Mutating a minibinder against an SseB family protein

The starting design is a 64-residue minibinder modeled on an SseB family protein from Microbacteriaceae, possibly a single domain of it.

Target: MKAGRFPQSYENVPVRKALDAINAEPTRESLDALLDAALTGGLVVDVTGSTQESGTRIRTIASTAGEPVLPLFTSMKALRDAVGAAVKKGVKVQAIIIPARDALALIETADFVAVQFNPGTNTMVVARSHIESALSGR

Starting design: MEEFEAVYDDDGELLFYAPSRKRRRGFSTRLTDRTVPLPGFRLSELEVEIDENGDIIYFPPPPQ

Predicted structure:
Amino acid sequence: MKAGRFPQSYENVPVRKALDAINAEPTRESLDALLDAALTGGLVVDVTGSTQESGTRIRTIASTAGEPVLPLFTSMKALRDAVGAAVKKGVKVQAIIIPARDALALIETADFVAVQFNPGTNTMVVARSHIESALSGR
Amino acid sequence: MEEFEAVYDDDGELLFYAPSRKRRRGFSTRLTDRTVPLPGFRLSELEVEIDENGDIIYFPPPPQ
């Protein structure tokens, strides 16, 4: 018998703590620690808008230039905090909780220029090349 | 909308964008309603739970 999934209350505490650390001291060393943490456990992906007709879809963030950015969250609370503050009343959030490596690998499914962890709450935007490097060599 | 400034290493390589409150020049992000396909996860094959807020949470099925 194997535990097959994350609980709905799951939080990736190592990534949350690494986000706190890099926000306090934004350096190469704190980036490396964030990337190491982000390869472990699970992460939450915003799939709001998925239907039986469209299939499973990732809701994205845009840069100022309109470039796609992949949002990833350490918990359902982090996701709700990111989307619940505005006109999102009455709109149900849809999410999927998957292994963190699988979530980071989503960077490869589109022209994402970066990952943004926890938009709105001790957030950090990590350039695509560092995500790719982490997936390849850690 | 959130505002960021680029952080570089000593060799000029971009490391990340750190939050910034003061400048509008640089990198910004905002949530959108745009979506892209999430390959490898068919909606009908996912386990589903609804949390205390009514939000829908999907989980991949266990391996094998």
């Amino acid at each position: 018998m194997k535990a097959g999934r994350f609980p709905q209350s799951y939080e990736n505490v190592p990534v949350r703590k690494a986000l706190d650390a890099i926000n306090a001291e934004p350096t190469r060393e704190s980036l490396d620690a964030l990337l190491d943490a982000a390869l472990t456990g699970g992460l939450v992906v915003d799939v709001t808008g998925s239907t039986q007709e469209s299939g499973t879809r990732i809701r994205t963030i845009a840069s100022t230039a309109g470039e796609p950015v992949l949002p990833l969250f350490t918990s359902m609370k982090a996701l709700r905090d990111a989307v619940g503050a505005a006109v999102k009343k009455g709109v149900k959030v849809q999410a999927i909780i998957i292994p963190a490596r699988d979530a980071l690998a989503l960077i490869e499914t589109a022209d994402f220029v970066a990952v943004q962890f926890n938009p709105g709450t001790n957030t950090m935007v990590v350039a695509r090349s560092h995500i790719e490097s982490a997936l390849s060599g850690r | 909308m959130e505002e960021f400034e680029a952080v570089y290493d000593d060799d000029g390589e971009l490391l990340f964008y750190a939050p910034s409150r003061k400048r509008r020049r640089g990198f910004s992000t905002r949530l959108t309603d745009r979506t892209v396909p999430l390959p490898g996860f068919r909606l009908s094959e996912l386990e589903v739970e609804i949390d205390e807020n009514g939000d829908i949470i999907y989980f991949p099925p266990p391996p094998q």

The binder drapes its strands along the target, pairing backbone to backbone at target V125, along T56 to T64, and along V93 to I97. Its side chains add nonpolar packing, hydrogen bonds and salt bridges. All structures here are computed, so every binding effect is a prediction, not a measurement. Each step mutates the template, the best design so far.

Q: Binder E2 hydrogen-bonds to target Q116 and G120, and binder L31 packs on target I61 and V83. How does E2L/L31M affect predicted affinity?

A: Predicted affinity decreases. M31 extends to target A86, but L2 only grazes the surface. Leucine's side chain cannot hydrogen-bond, which may explain the loss.

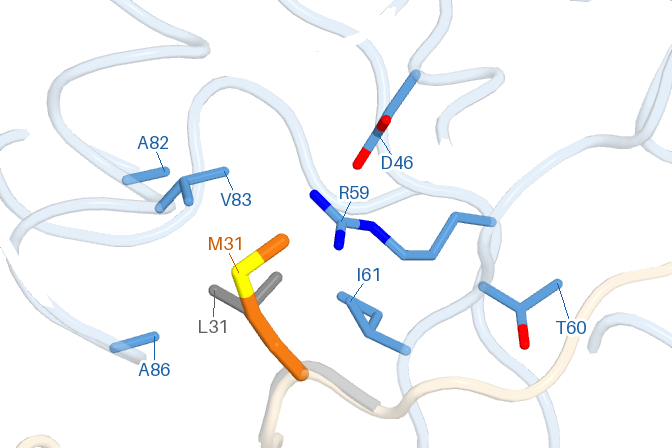
L31M near target I61, V83 and A86, with the old side chain gray, the new one orange and target residues blue. In every panel, a dashed line is a polar contact in that particular model; only those that persist from model to model count as bonds in the text.

Q: Binder P37, in a strand, rests on target R57, and binder E2 bonds to target Q116 and G120. Would the E2K/P37T variant lose grip?

A: Yes, its predicted grip loosens sharply, and no reliable pose emerges. Reversing a charge or removing proline's rigidity could each be responsible.

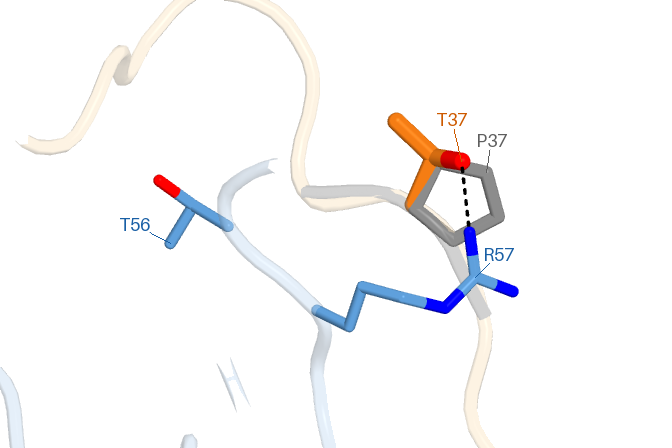
P37T beside target T56 and R57.

Q: In a binder loop, F41 packs on target I96 and I98, and L43 on target S50 to Q52. Does F41S/L43S reduce affinity?

A: Yes, it is predicted to. S43 hydrogen-bonds to target T51 and T56, but S41 leaves the isoleucines. Serine is probably too small and polar to cover them.

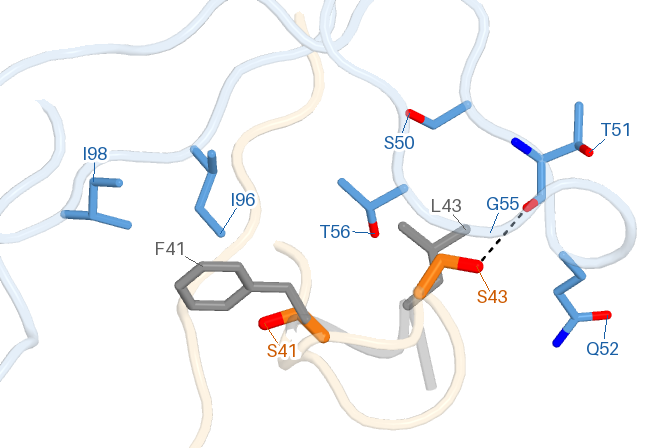
F41S and L43S with target T51, T56, I96 and I98.

Q: Binder V36 and L38 flank target I58, also touching target F112 and L106 respectively, while binder D55 meets target V93. What does V36D/L38H/D55T do to affinity?

A: Predicted affinity falls steeply, with no dependable pose. Placing charged and polar groups against a nonpolar patch is a plausible cause.

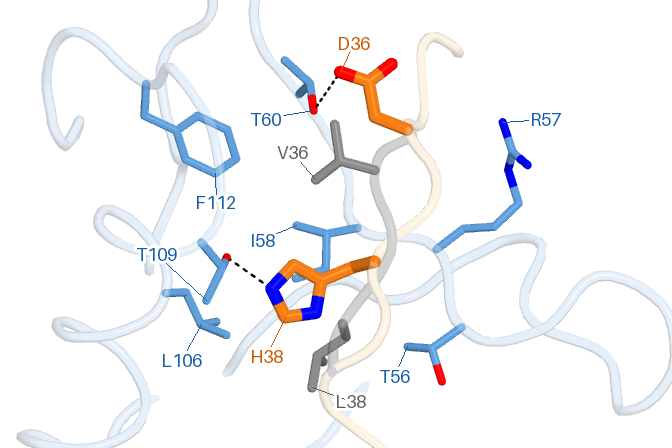
V36D and L38H with target I58, L106 and F112.

Q: Binder L15 touches target R28 and L31, binder D55 meets target V93, and binder F59 lies on target R5, F6, Q8 and I97. Would L15V/D55E/F59Y loosen the grip?

A: Yes, the modeled grip loosens. E55 gains a salt bridge to target R80 and Y59 a hydrogen bond to target Q8, but V15 leaves target R28 and Y59 leaves target F6. The lost packing may outweigh the new bonds.

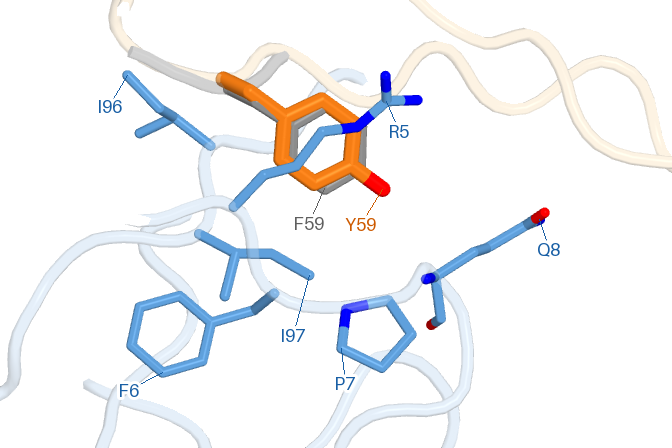
F59Y among target R5, F6, Q8 and I97.

Q: Binder L38 nestles among target T56, R57, I58 and L106, and binder E2 bonds to target Q116 and G120. Does E2A/L38F reduce affinity?

A: Yes, the predicted reduction is large. A2 makes no lasting contact. F38 reaches target I96 and I98, while binder F41 loses I96. The ring may crowd its neighbor, though the missing bonds at position 2 could matter as much.

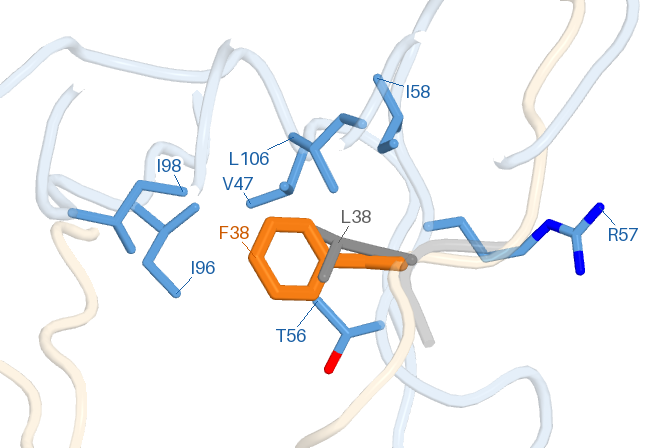
L38F with target I58, I96, I98 and L106.

Q: Binder E2 bonds to target Q116 and G120, binder F16 covers target I22, P26, T27, L31 and M124, and binder R42 skims target T56. How does E2Q/F16L/R42P change affinity?

A: Predicted affinity increases, and this becomes the template. Q2 keeps its hydrogen bonds and packs on target G120, L16 retains everything except target T27, and P42 still only skims the surface. Glutamine preserves polar bonding without the charge, and proline may stiffen the loop, but their shares cannot be separated.

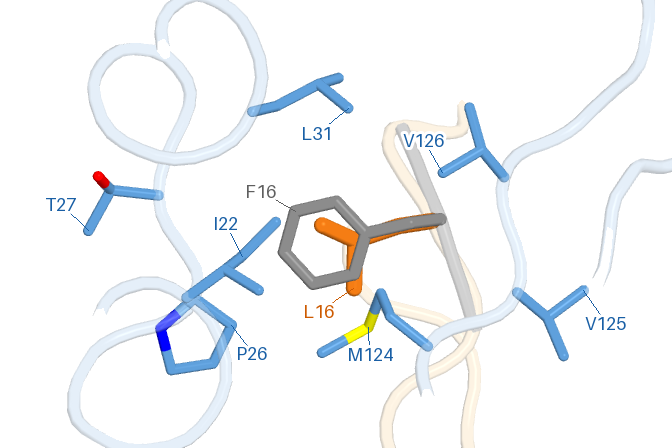
F16L with target I22, P26, L31 and M124.

Q: Binder F27 packs on target S63 and V125, binder T29 meets target I61 and Q116, and binder E49 bonds to target R5 and Q8. Would F27S/T29G/E49H lose grip?

A: Yes, it is expected to lose a great deal, and its placement is uncertain. The mutations remove a ring and a negative charge and put flexible glycine in a strand, any of which could hurt.

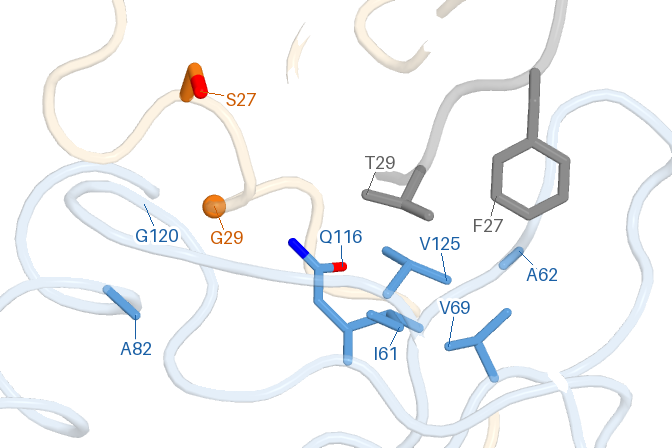
F27S and T29G, laid onto the template's pose, with target I61, Q116 and V125.

Q: Binder G26 has no lasting contact, binder R34 pairs with target T60, and binder D51 forms a salt bridge with target R80. Does G26Y/R34Y/D51L reduce affinity?

A: Yes, predicted affinity drops. Y26 pairs with target T64, Y34 packs on target T60, and L51 moves to target Q8 as binder D55 takes over the salt bridge. Binder S28 and E49 lose hydrogen bonds, but the contacts offer no clear explanation.

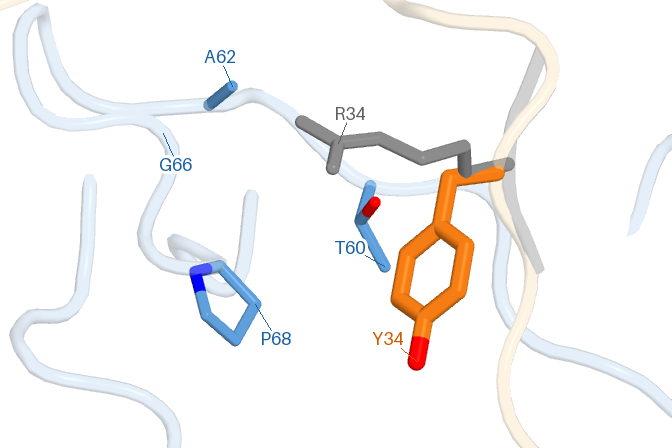
R34Y near target T60, A62 and P68.

Q: Binder T29 meets target I61 and Q116. Binder Y58 pairs with target A95 and I97 and packs on target V47, Q94 and I96. What is the effect of T29F/Y58R on affinity?

A: Predicted affinity decreases, and the pose shifts. F29 spreads onto target S63, V69 and V125 but gives up the bond to Q116, and R58 disengages. Arginine likely substitutes poorly for a ring on this largely nonpolar surface.

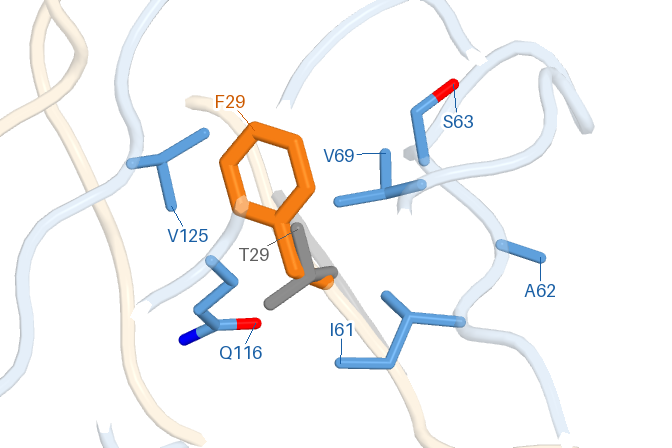
T29F with target I61, S63, V69, Q116 and V125.

Q: Binder M1 makes no steady contact, and binder D51 forms a salt bridge with target R80. Would the M1Q/D51N variant lose grip?

A: No, its predicted grip tightens, and it becomes the template. Q1 stays free and N51 only brushes target Q8 and M76, while binder N53 and D55 engage target R80, D55 through a salt bridge. That handover also accompanied D51L, so it cannot be the whole explanation. A polar side chain may simply suit position 51 better than leucine.

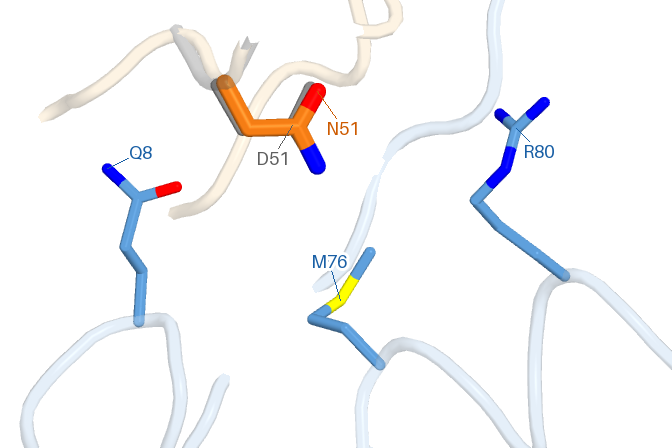
D51N near target Q8, M76 and R80.

Q: Binder T29 meets target I61 and Q116, binder L38 packs on target I58 and L106, and binder E47 forms a salt bridge with target R5. Does T29R/L38I/E47K reduce affinity?

A: Yes, severely in the prediction, which finds no trustworthy pose. K47 may repel target R5, R29 may be too long, and isoleucine branches closer to the backbone than leucine, perhaps spoiling the fit.

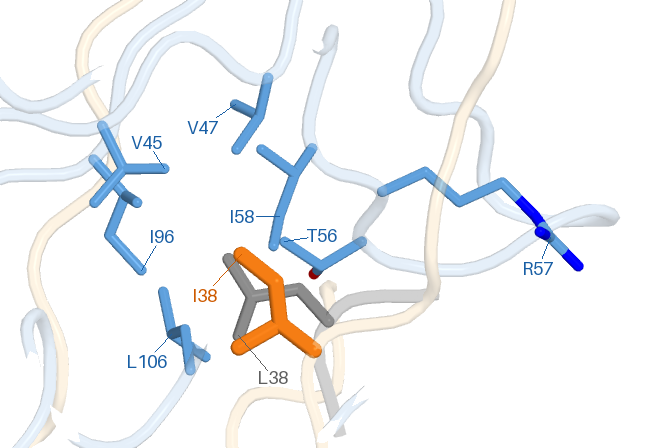
L38I with target T56, I58 and L106.

Q: Binder S28 hydrogen-bonds to target T64, and binder Y58 lies along target Q94 to I97. How does S28H/Y58S affect affinity?

A: Predicted affinity decreases greatly. H28 keeps its bonds and adds packing on target T64, whereas S58 loses both packing and strand pairing. As with Y58R, the ring's removal seems the likelier cause.

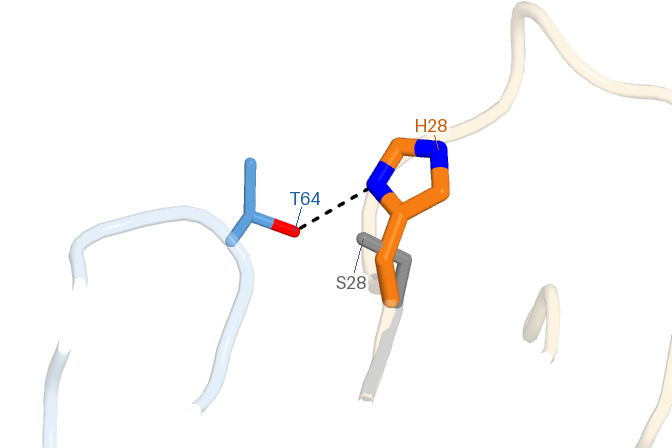
S28H beside target T64.

Q: Binder L15 packs on target R28 and L31, and binder L46 on target I96. Would L15F/L46R weaken the grip?

A: Yes, the predicted grip is far weaker, with no convincing pose. The ring may not fit where leucine does, and arginine brings charge to a nonpolar contact.

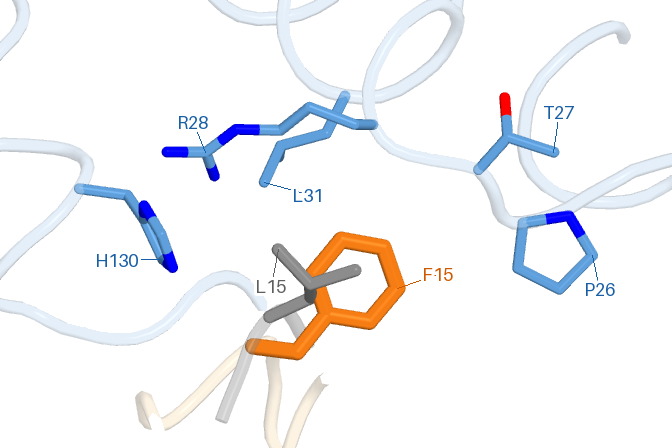
L15F with target R28, L31 and H130.

Q: Binder L31 packs on target I61 and V83, and binder F41 on target I96, I98 and D102. Does L31R/F41Y reduce affinity?

A: No, predicted affinity stays about the same, and the template is unchanged. Y41 keeps the isoleucine contacts and hydrogen-bonds to target D102. R31 forms a salt bridge with target D46 but leaves target I61 and approaches the like-charged target R59. Gains and losses may cancel.

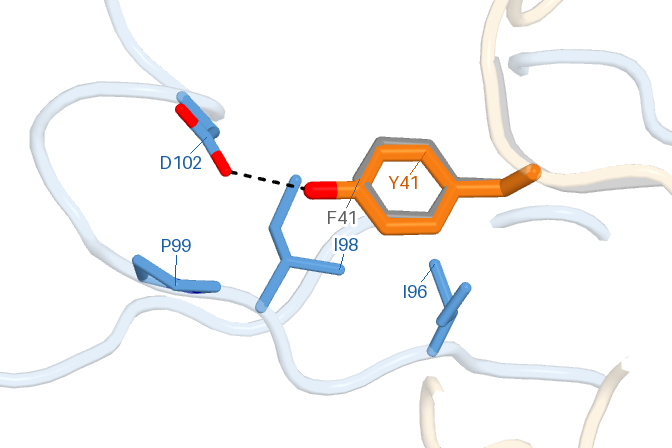
F41Y with target I96, I98 and D102.

Q: Binder F41 rests on target I96, I98 and D102, and binder I57 on target Q8, M76 and I97. What does F41H/I57N do to affinity?

A: Predicted affinity decreases sharply. H41 still covers the isoleucines, though not target D102, while N57 loses steady contact. Asparagine is probably too polar for the surface formed by target M76 and I97.

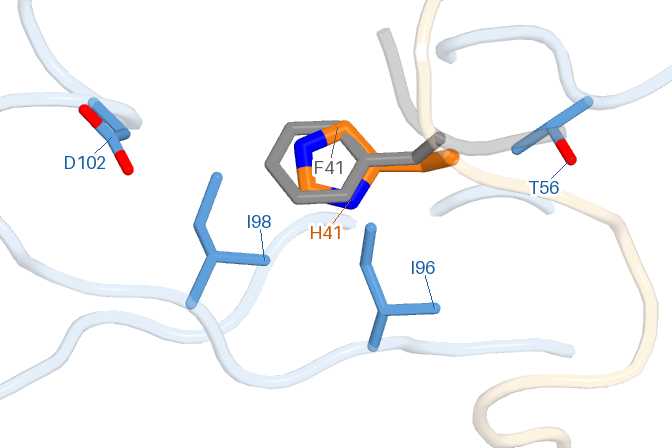
F41H with target T56, I96, I98 and D102.

Q: Binder A18 touches target M124, and binder F41 packs on target I96, I98 and D102. Would the A18R/F41Y variant lose grip?

A: No, its predicted grip tightens, making it the template. R18 packs on target P26 as well as M124, presumably using its long carbon chain, and Y41 again bonds to target D102. Neither mutation is tested alone, so the credit stays with the pair.

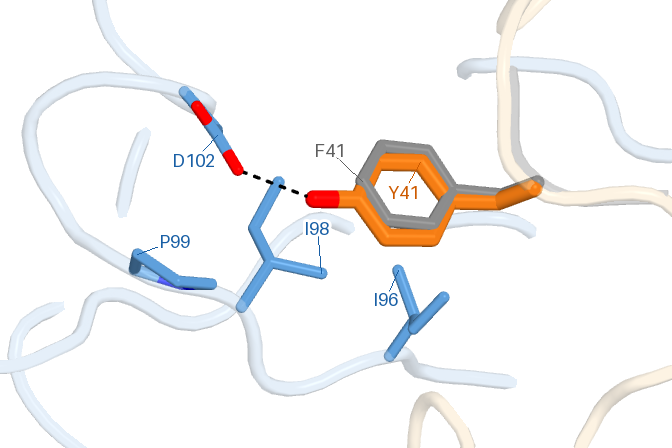
F41Y beside target I96, I98, P99 and D102.

The best design overall carries M1Q/E2Q/F16L/A18R/F41Y/R42P/D51N. It has a confidently modeled interface and is predicted to bind far better than the start.

Final design: QQEFEAVYDDDGELLLYRPSRKRRRGFSTRLTDRTVPLPGYPLSELEVEINENGDIIYFPPPPQ

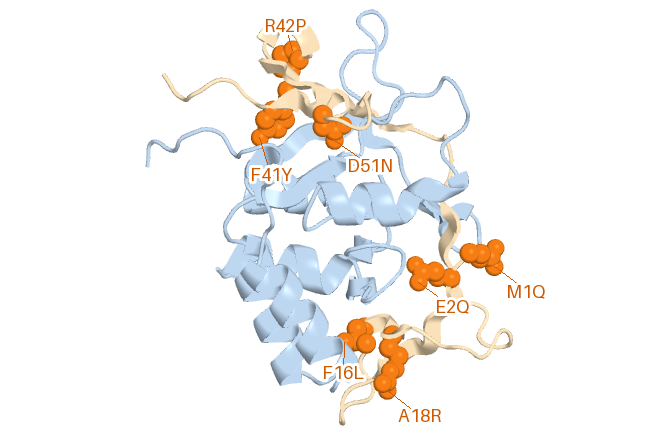
The final complex, with the target pale blue, the binder pale orange and side chains that differ from the start as orange spheres.

Because the mutations come in groups, lessons about single positions remain inferences. The predictions favor a binder that keeps its strand pairing with the target and covers the nearby nonpolar patches. That means valine and leucine at binder positions 36 and 38 around target I58, leucine at 15 and 46, isoleucine at 57, and aromatic rings at 41 and 58 over target I96. Tyrosine at 41 can also reach target D102, while leucine at 16 and arginine at 18 suit the area around target P26 and M124.

Among polar contacts, the predictions favor glutamine at binder position 2 and threonine at 29 for target Q116, acidic residues at 47 and 49 for target R5, and aspartate at 55 for target R80, with neutral asparagine at 51. They argue against small or charged replacements on the nonpolar patches, reversed charges at salt bridges, and added bulk at binder positions 15, 29 and 38.